# Antibody variants against an archaeal TusA family sulfurtransferase

The target was a sulfurtransferase TusA family protein from Archaea.

Target sequence: MKEHNDELDCSGMNCPLPILKTKMKIDTMDNGDVLRVIATDPGACNDMPAWTSRVGHELVESCEEGDKFVFYIRKGE

Starting antibody Fv, with heavy (H:) and light (L:) chains each numbered sequentially: VH: QVQLVQSGAEVKKPGASVKVSCKAFGYTFTDYKIHWVRQAPGQGLEWVGWINPKNGRTNYAQKFQGRVTMTRDTSISTAYMELSRLRSDDTAVYYCARADDETDSLDIWGQGTMVTVSS VL: DIQMTQSPSSVSASVGDRVTIACRASESIILILNWYQQRPGKAPQLLIYAASYLQSGVPSRFSGSGSGTDFTLTINSLQPEDFATYYCQQNFGKPETFGGGTKLEIK

Structure prediction before any mutation:
Amino acid sequence: MKEHNDELDCSGMNCPLPILKTKMKIDTMDNGDVLRVIATDPGACNDMPAWTSRVGHELVESCEEGDKFVFYIRKGE
Amino acid sequence: QVQLVQSGAEVKKPGASVKVSCKAFGYTFTDYKIHWVRQAPGQGLEWVGWINPKNGRTNYAQKFQGRVTMTRDTSISTAYMELSRLRSDDTAVYYCARADDETDSLDIWGQGTMVTVSS
Amino acid sequence: DIQMTQSPSSVSASVGDRVTIACRASESIILILNWYQQRPGKAPQLLIYAASYLQSGVPSRFSGSGSGTDFTLTINSLQPEDFATYYCQQNFGKPETFGGGTKLEIK
Repeated sequence: MKEHNDELDCSGMNCPLPILKTKMKIDTMDNGDVLRVIATDPGACNDMPAWTSRVGHELVESCEEGDKFVFYIRKGE
Repeated sequence: QVQLVQSGAEVKKPGASVKVSCKAFGYTFTDYKIHWVRQAPGQGLEWVGWINPKNGRTNYAQKFQGRVTMTRDTSISTAYMELSRLRSDDTAVYYCARADDETDSLDIWGQGTMVTVSS
Repeated sequence: DIQMTQSPSSVSASVGDRVTIACRASESIILILNWYQQRPGKAPQLLIYAASYLQSGVPSRFSGSGSGTDFTLTINSLQPEDFATYYCQQNFGKPETFGGGTKLEIK
């Protein structure tokens, strides 16, 4: 488990809900904080990088843990 | 009932400032972002920005950066938008709207505040 | 900025008709698109979020579809109270942007 400041569990949610919940959670965080996001929808593997890049967050790492996809996102401005 | 109630209409001269208030009822004010959206007469909707009432963080459209300030007073569940150095093309209805806490869609809107800028 | 283009800009239709309204984004917004209804003299109201999810209290004759850049709002069996202007909005990128609106007039 990589270092993170907060965690969000989006298991069982379909696109685009993991992105939207991530957006709302990050809006509560400080710049530079890292959010650990858990998703089960394979679509998140394409969507999370696309979204973070578009809005200026950093996708620090993405990995699979069992049947789940895990994203570490550092809040940009 | 969940609702947002805005301050009354304003008439201003170019170069002045206006501050519009938006009071929340029927829900926990600090749990939801407040967006501001304006609509010039006969025109479409234009996003101005949002404020997170919990911590006071803001996000402004670049067009308004340097002229808009969004604040809130959590003790009276009220958000404010102040627009400075007004010009005639700032004439619009200014809406506040609550963003849903899961989707960021604008699920509750205030009644709007007409701001008229004329010499 | 992500530009949202609505078409048509206006449409005239009769009660009972099926009406479709298109919204195109200048780049992919995945499914992060909302639809609003604005009746004359009133504030907008949320109809659909996340492209296809119907907001609570909205009649089932409204539906949304599409993904990526091309989205559609459909009104089945048009009613007199549906006379309004409809706006799409993306909340994927910054700034958030609205389409130019589609005015629906009842014949």

All structures and effects on binding come from computed models of the complex, not from measurements.

## Trial 1: H:D101V

H:D101V, in CDR-H3, left predicted affinity about level with the starting design, which served as the first reference. Aspartate and valine both only grazed target Met24, so the more hydrophobic side chain found no new packing.

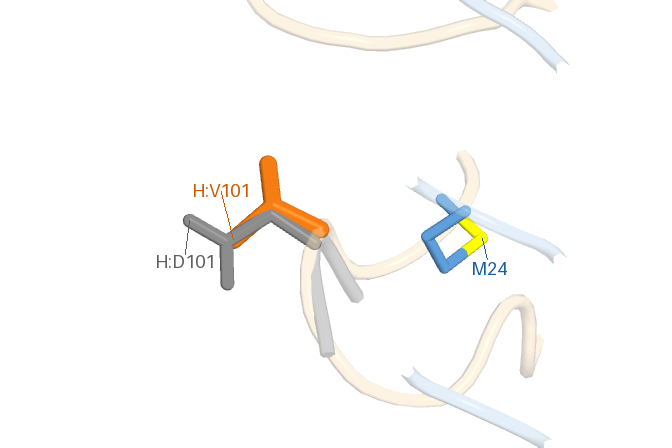
H:D101V beside target Met24, with the old side chain in gray, the new one in orange and the target in blue. Here and below, any dashes link polar atoms that lie close in one sampled model; the text follows the consensus of the predictions, so the two can differ.

## Trial 2: H:D104I/L:E27R

The pair H:D104I/L:E27R was predicted to weaken binding greatly. In CDR-H3, H:Asp104 had formed a salt bridge with target Lys23; isoleucine packed against target Leu20, Lys23 and Met24 but offered no opposite charge. In CDR-L1, L:Glu27 had paired with target Arg54, whereas arginine put two positive charges together.

The salt bridge from L:Glu96 to Lys23 also disappeared, along with some packing elsewhere. Poorer charge matching probably contributed, but neither edit can be assigned the loss alone.

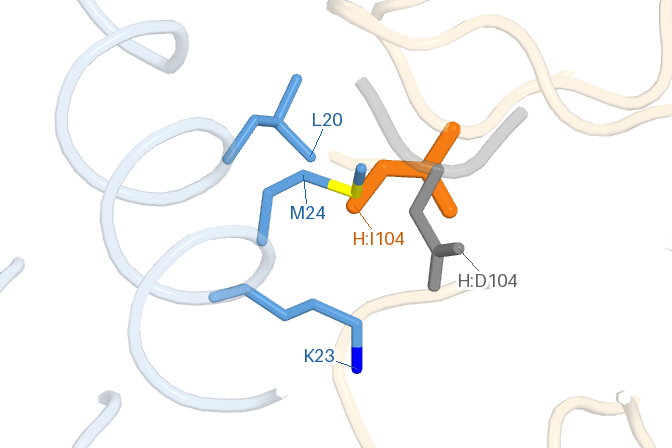
H:D104I with target Leu20, Lys23 and Met24.

## Trial 3: L:K94W

The predicted effect of L:K94W, in CDR-L3, was neutral. Lysine had brushed target Arg54, Val55 and Glu77, and tryptophan made no consistent contact. A large aromatic ring presumably adds little without a surface to lie against.

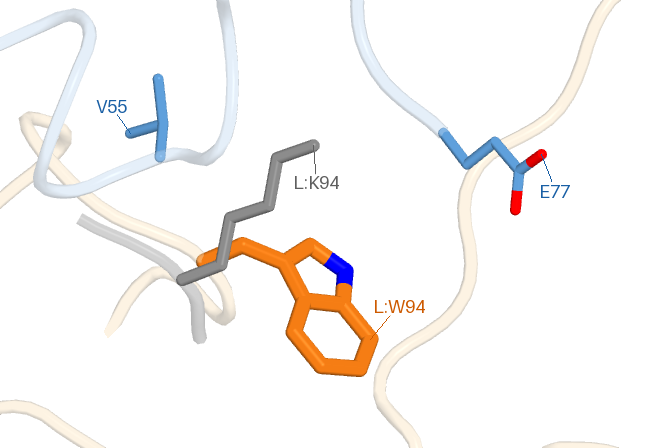
L:K94W with target Val55 and Glu77.

## Trial 4: L:E96Q

With L:E96Q, also in CDR-L3, predicted affinity hardly moved. Glutamate had made a salt bridge with target Lys23, which the neutral glutamine scarcely reached. That bridge seemed dispensable, perhaps because H:Asp104 offered the same lysine another acidic partner.

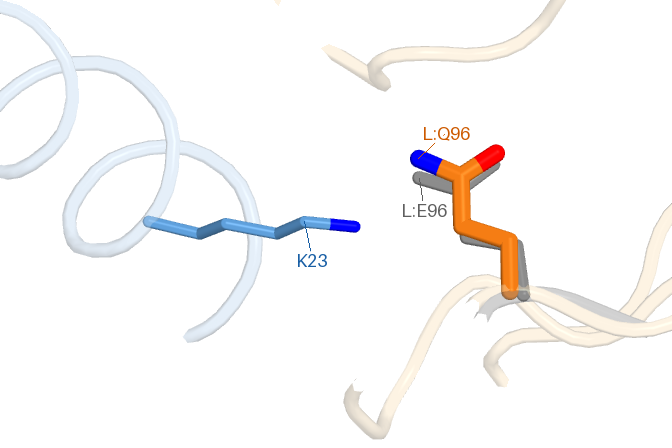
L:E96Q beside target Lys23.

## Trial 5: L:I32V

L:I32V, in CDR-L1, was expected to leave affinity essentially unchanged. Isoleucine had rested against target Pro16, Ile19 and Leu20, while valine, one carbon smaller, retained only Leu20. This hydrophobic patch apparently tolerated less complete coverage.

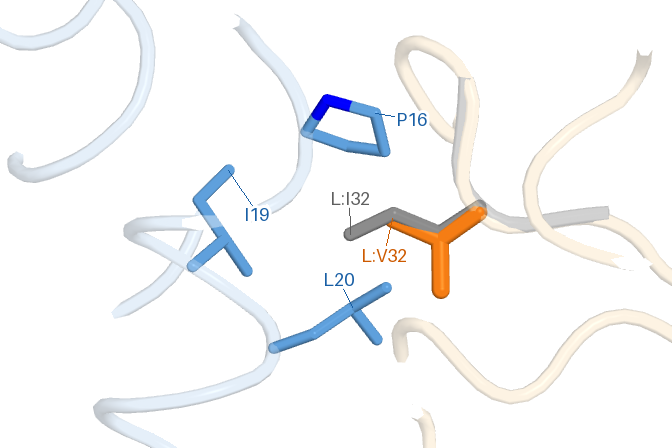
L:I32V with target Pro16, Ile19 and Leu20.

## Trial 6: L:F92P

Predicted affinity decreased with L:F92P in CDR-L3. Phenylalanine had packed against target Trp51 and Arg54, and its backbone had hydrogen-bonded to Trp51. Proline lost that bond and made only glancing contact with target Lys23, Trp51 and Val55.

Other contacts shifted too: L:Ile30 reached Trp51, but L:Leu31 left target Cys15 and L:Ala50 left target Pro16. Both the missing aromatic ring and proline's constrained backbone may have mattered.

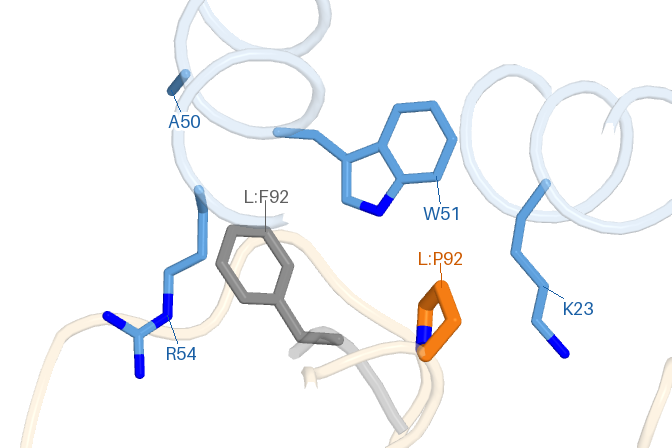
L:F92P with target Lys23, Ala50, Trp51 and Arg54.

## Trial 7: H:D104K

H:D104K had a strongly negative predicted effect. Aspartate had lain against target Lys23 and Met24 and paired with the charge of Lys23, although it also sat near the acidic target Asp27. The lysine variant could not be modelled in a reliable arrangement, so its contacts were unknown. Repulsion from Lys23 is a plausible cause.

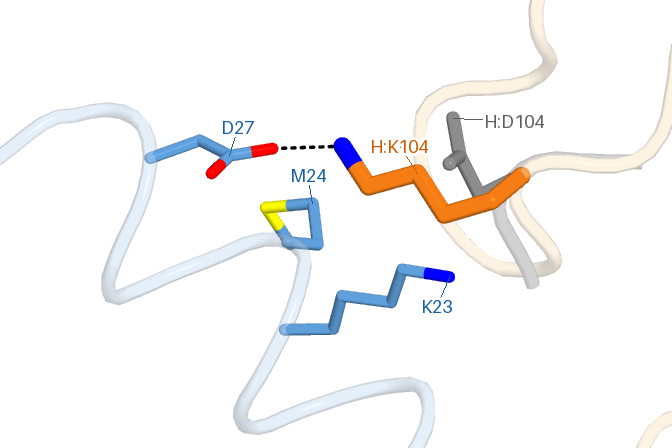
H:D104K with target Lys23, Met24 and Asp27.

## Trial 8: H:T103M

H:T103M, in CDR-H3, made no appreciable difference to predicted affinity. Threonine had only skimmed target Leu20, whereas methionine packed against both Leu17 and Leu20. Meanwhile H:Lys33 lost its packing with target Met24. Extra hydrophobic contact was not enough to displace the starting design as the reference.

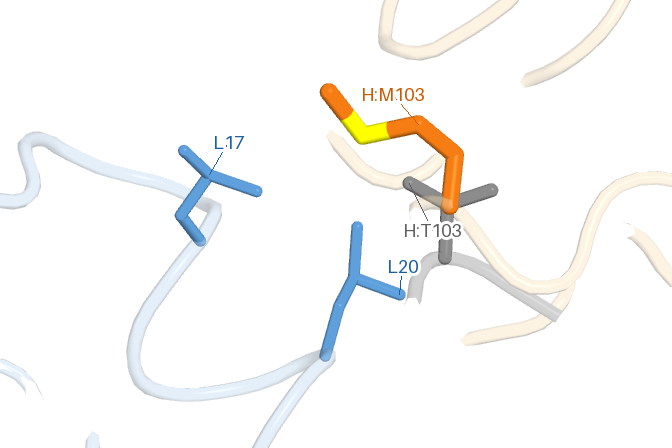
H:T103M with target Leu17 and Leu20.

## Trial 9: H:R57Y

H:R57Y, in CDR-H2, was predicted to strengthen binding. Arginine had packed against target Asp30 and formed a salt bridge with it. Tyrosine engaged Asp30 through a hydrogen bond instead and added packing against target Thr28.

A ring tipped with a hydroxyl can cover a surface while still satisfying a polar partner, so reaching Thr28 without giving up Asp30 may explain the gain. The edit was carried forward into the new reference.

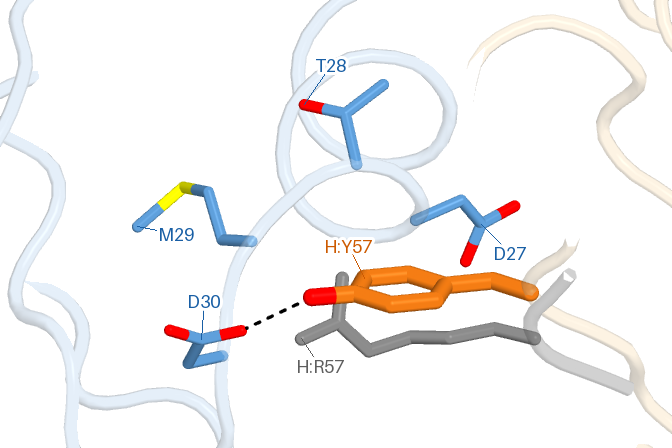
H:R57Y with target Asp27, Thr28, Met29 and Asp30.

## Trial 10: H:D101G

Against the new reference, the predicted effect of H:D101G was neutral. Glycine, like aspartate, had only marginal contact with target Met24. Together with the valine trial, this suggested that the side chain at H:101 contributed little.

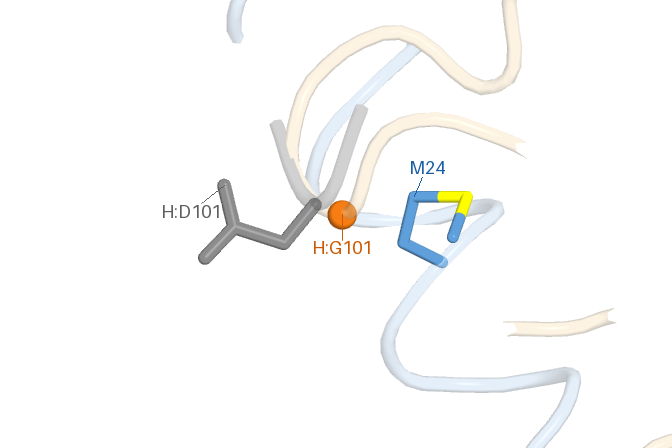
H:D101G beside target Met24.

## Trial 11: H:W50K

H:W50K, in CDR-H2, was expected to reduce affinity. Tryptophan had packed against target Asp27, and lysine replaced that contact with a salt bridge. Charged groups must shed water to pair, and a flexible lysine fills space less well than a broad, rigid ring. The new bridge probably could not repay those costs.

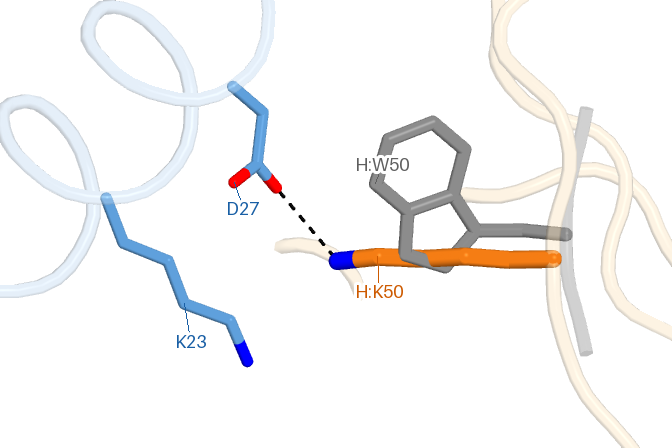
H:W50K with target Lys23 and Asp27.

## Trial 12: L:I32V

Tried on the reference carrying H:Tyr57, L:I32V again left predicted affinity about the same. Isoleucine's packing against target Pro16, Ile19 and Leu20 gave way this time to faint contact with Pro16 and Leu20. The smaller side chain was tolerated but offered no advantage, and isoleucine stayed.

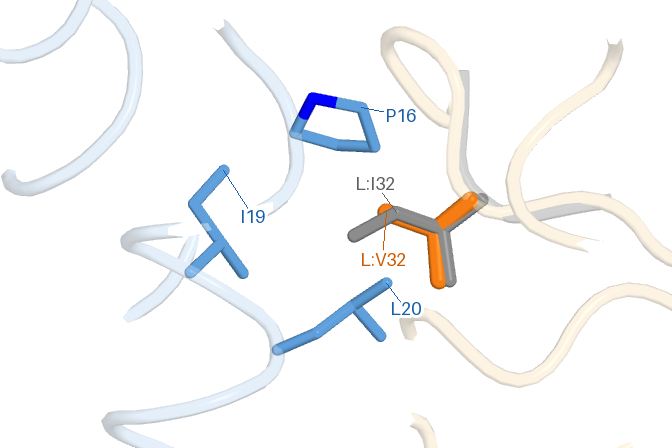
L:I32V beside target Pro16, Ile19 and Leu20.

## Trial 13: H:D104G

Predicted affinity held steady with H:D104G. Glycine gave up the salt bridge to target Lys23 and kept only a trace of the contact with target Met24.

The aspartate was therefore not essential here, possibly because L:Glu96 remained available to Lys23. The earlier losses with lysine, and with isoleucine alongside L:E27R, more likely reflected what was introduced than the mere removal of this acid.

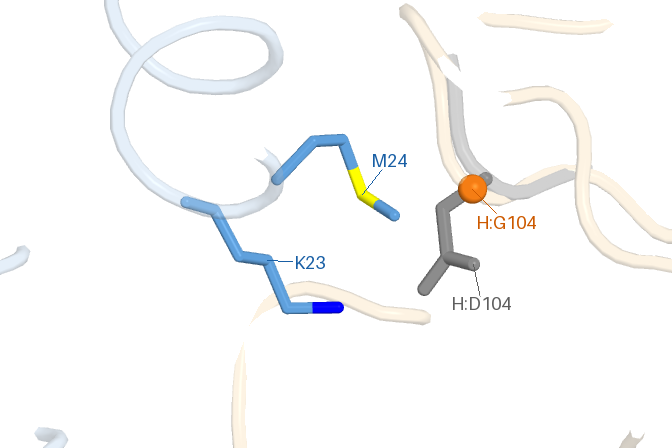
H:D104G with target Lys23 and Met24.

## Trial 14: H:T103N

For H:T103N, the predicted effect was positive. Threonine had packed against target Leu20 in this reference, while the more polar asparagine only brushed Leu20 and Met24. H:Lys33 also lost its packing with Met24 and came near the like-charged target Lys23. These contacts did not explain the improvement. The edit joined H:R57Y in the reference.

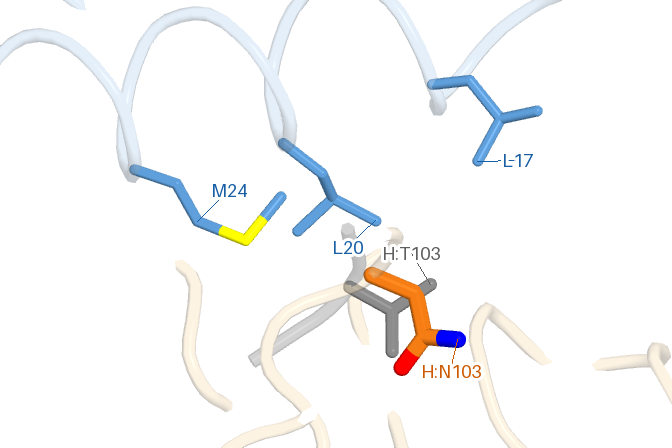
H:T103N with target Leu17, Leu20 and Met24.

## Trial 15: H:Y57K

H:Y57K was predicted neither to strengthen nor to weaken binding. Tyrosine had lain against target Thr28 and Asp30 and hydrogen-bonded to the latter. Lysine preserved the Thr28 packing and met Asp30 with a salt bridge. Engaging both residues thus seemed more important than having an aromatic ring, though the reference kept tyrosine.

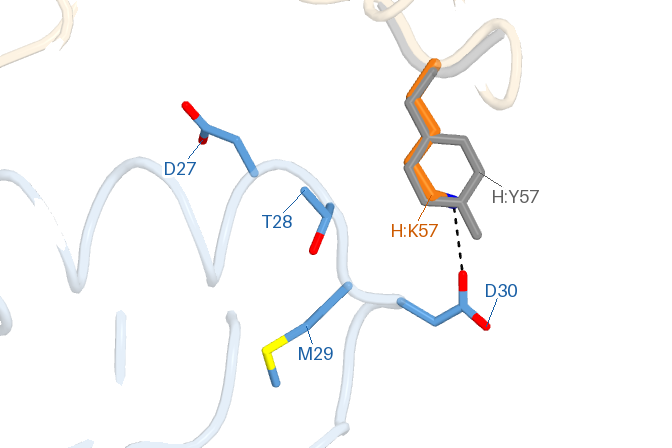
H:Y57K with target Asp27, Thr28, Met29 and Asp30.

## Trial 16: L:A50Y

With L:A50Y, in CDR-L2, predicted affinity decreased sharply. Alanine had sat against target Pro16, whereas tyrosine lay against target Leu17 and Leu20. The backbone of H:Glu102 also gained a hydrogen bond to target Lys21.

The contacts alone did not account for so large a loss. One possibility is that the bulky ring could not fit beside Pro16 and disturbed the seating of the nearby loops.

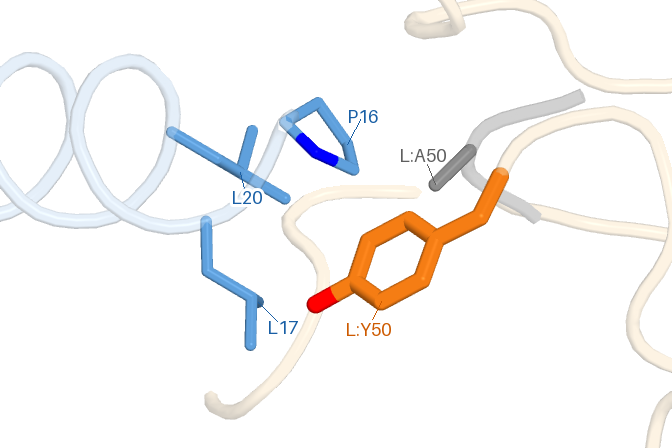
L:A50Y with target Pro16, Leu17 and Leu20.

## Trial 17: H:Y57R/L:L31R

Together, H:Y57R/L:L31R had a neutral predicted effect. H:Arg57 traded tyrosine's contacts for a salt bridge with target Asp30 and a hydrogen bond to the target Thr28 backbone, while approaching the positive target Lys75. H:Asn55 lost its own bond to that backbone. In CDR-L1, L:Arg31 kept leucine's contact with target Pro16 but not with Cys15.

Arginine at H:57 had fared worse than tyrosine before, but this time it reached Thr28. With two edits present, their separate effects remained unknown, and neither was kept.

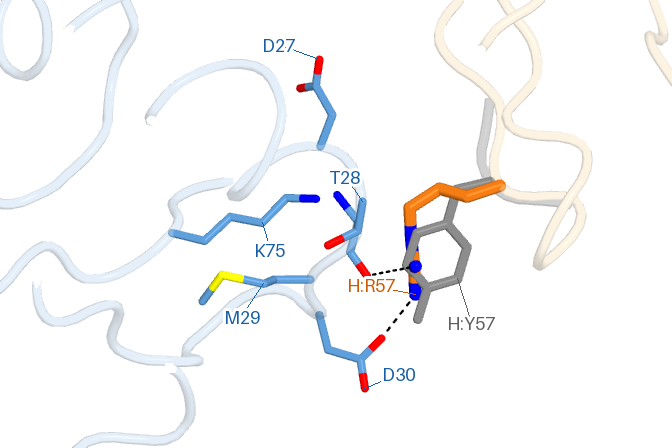
H:Y57R with target Asp27, Thr28, Met29, Asp30 and Lys75.

## Trial 18: H:N52I/L:E96M

The pair H:N52I/L:E96M was expected to enhance affinity. In CDR-H2, H:Asn52 had hardly reached target Asp27 and Thr28, and isoleucine packed against both, although H:Tyr57 lost its packing with target Asp30. L:Met96 gave up the salt bridge to target Lys23 and found no lasting contact, while L:Asn91 exchanged its backbone hydrogen bond to Lys23 for a side-chain one.

Since removing the L:96 charge had been neutral earlier, the isoleucine packing is a plausible contributor, but no variant isolated it. Both edits were carried forward.

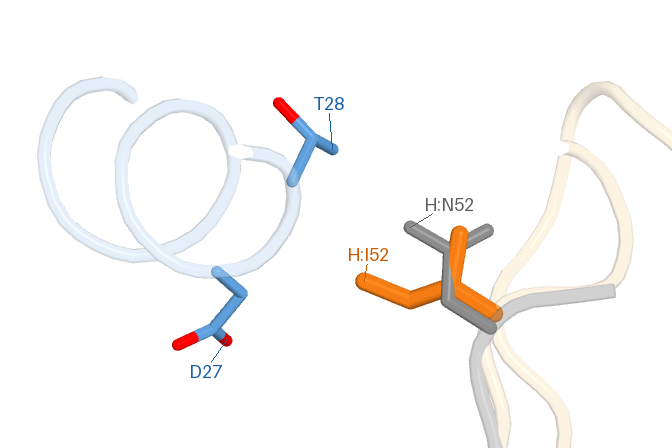
H:N52I with target Asp27 and Thr28.

## The design carrying H:N52I/H:R57Y/H:T103N/L:E96M

The last reference was the best design overall. It was predicted to bind far more strongly than the start, and its interface was modelled with confidence.

Final sequence: VH: QVQLVQSGAEVKKPGASVKVSCKAFGYTFTDYKIHWVRQAPGQGLEWVGWIIPKNGYTNYAQKFQGRVTMTRDTSISTAYMELSRLRSDDTAVYYCARADDENDSLDIWGQGTMVTVSS VL: DIQMTQSPSSVSASVGDRVTIACRASESIILILNWYQQRPGKAPQLLIYAASYLQSGVPSRFSGSGSGTDFTLTINSLQPEDFATYYCQQNFGKPMTFGGGTKLEIK

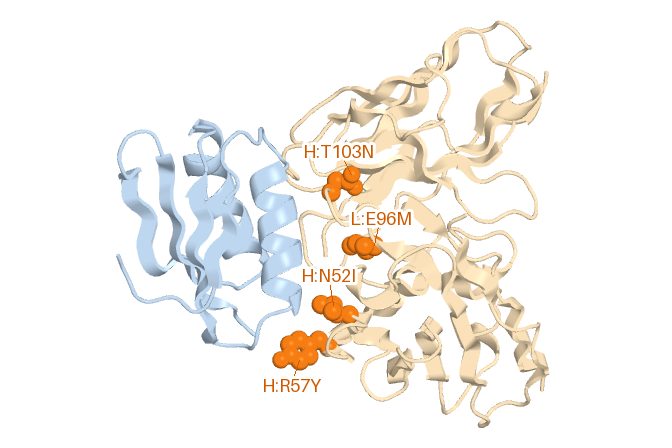
The whole final complex, with the target in pale blue, the binder in pale orange and the side chains that differ from the start as orange spheres.

## What this target wants from a binder

Around target Asp27, Thr28 and Asp30, the predictions favored packing from CDR-H2 over charge pairing alone. That meant tryptophan rather than lysine at H:50 and, at H:57, a residue such as tyrosine or lysine that reached Thr28 while bonding to Asp30. H:Ile52 fitted this pattern, though it was tested only with L:Met96.

Near target Lys23, the best design used H:Asp104 and L:Asn91. The acid at either H:104 or L:96 could be removed, but lysine at H:104 was strongly disfavored. Asparagine was preferred at H:103 for reasons the contacts left unclear, while the edits at H:101 and L:94 made little difference.

The hydrophobic patch around target Pro16 and Leu20 was covered by L:Leu31, L:Ile32 and L:Ala50. The models accepted valine at L:32 but much preferred small alanine to tyrosine at L:50. At target Trp51 and Arg54, they favored aromatic phenylalanine over proline at L:92. L:Glu27 supplied a matching charge for Arg54, and reversing it looked risky, although that edit was never tried alone.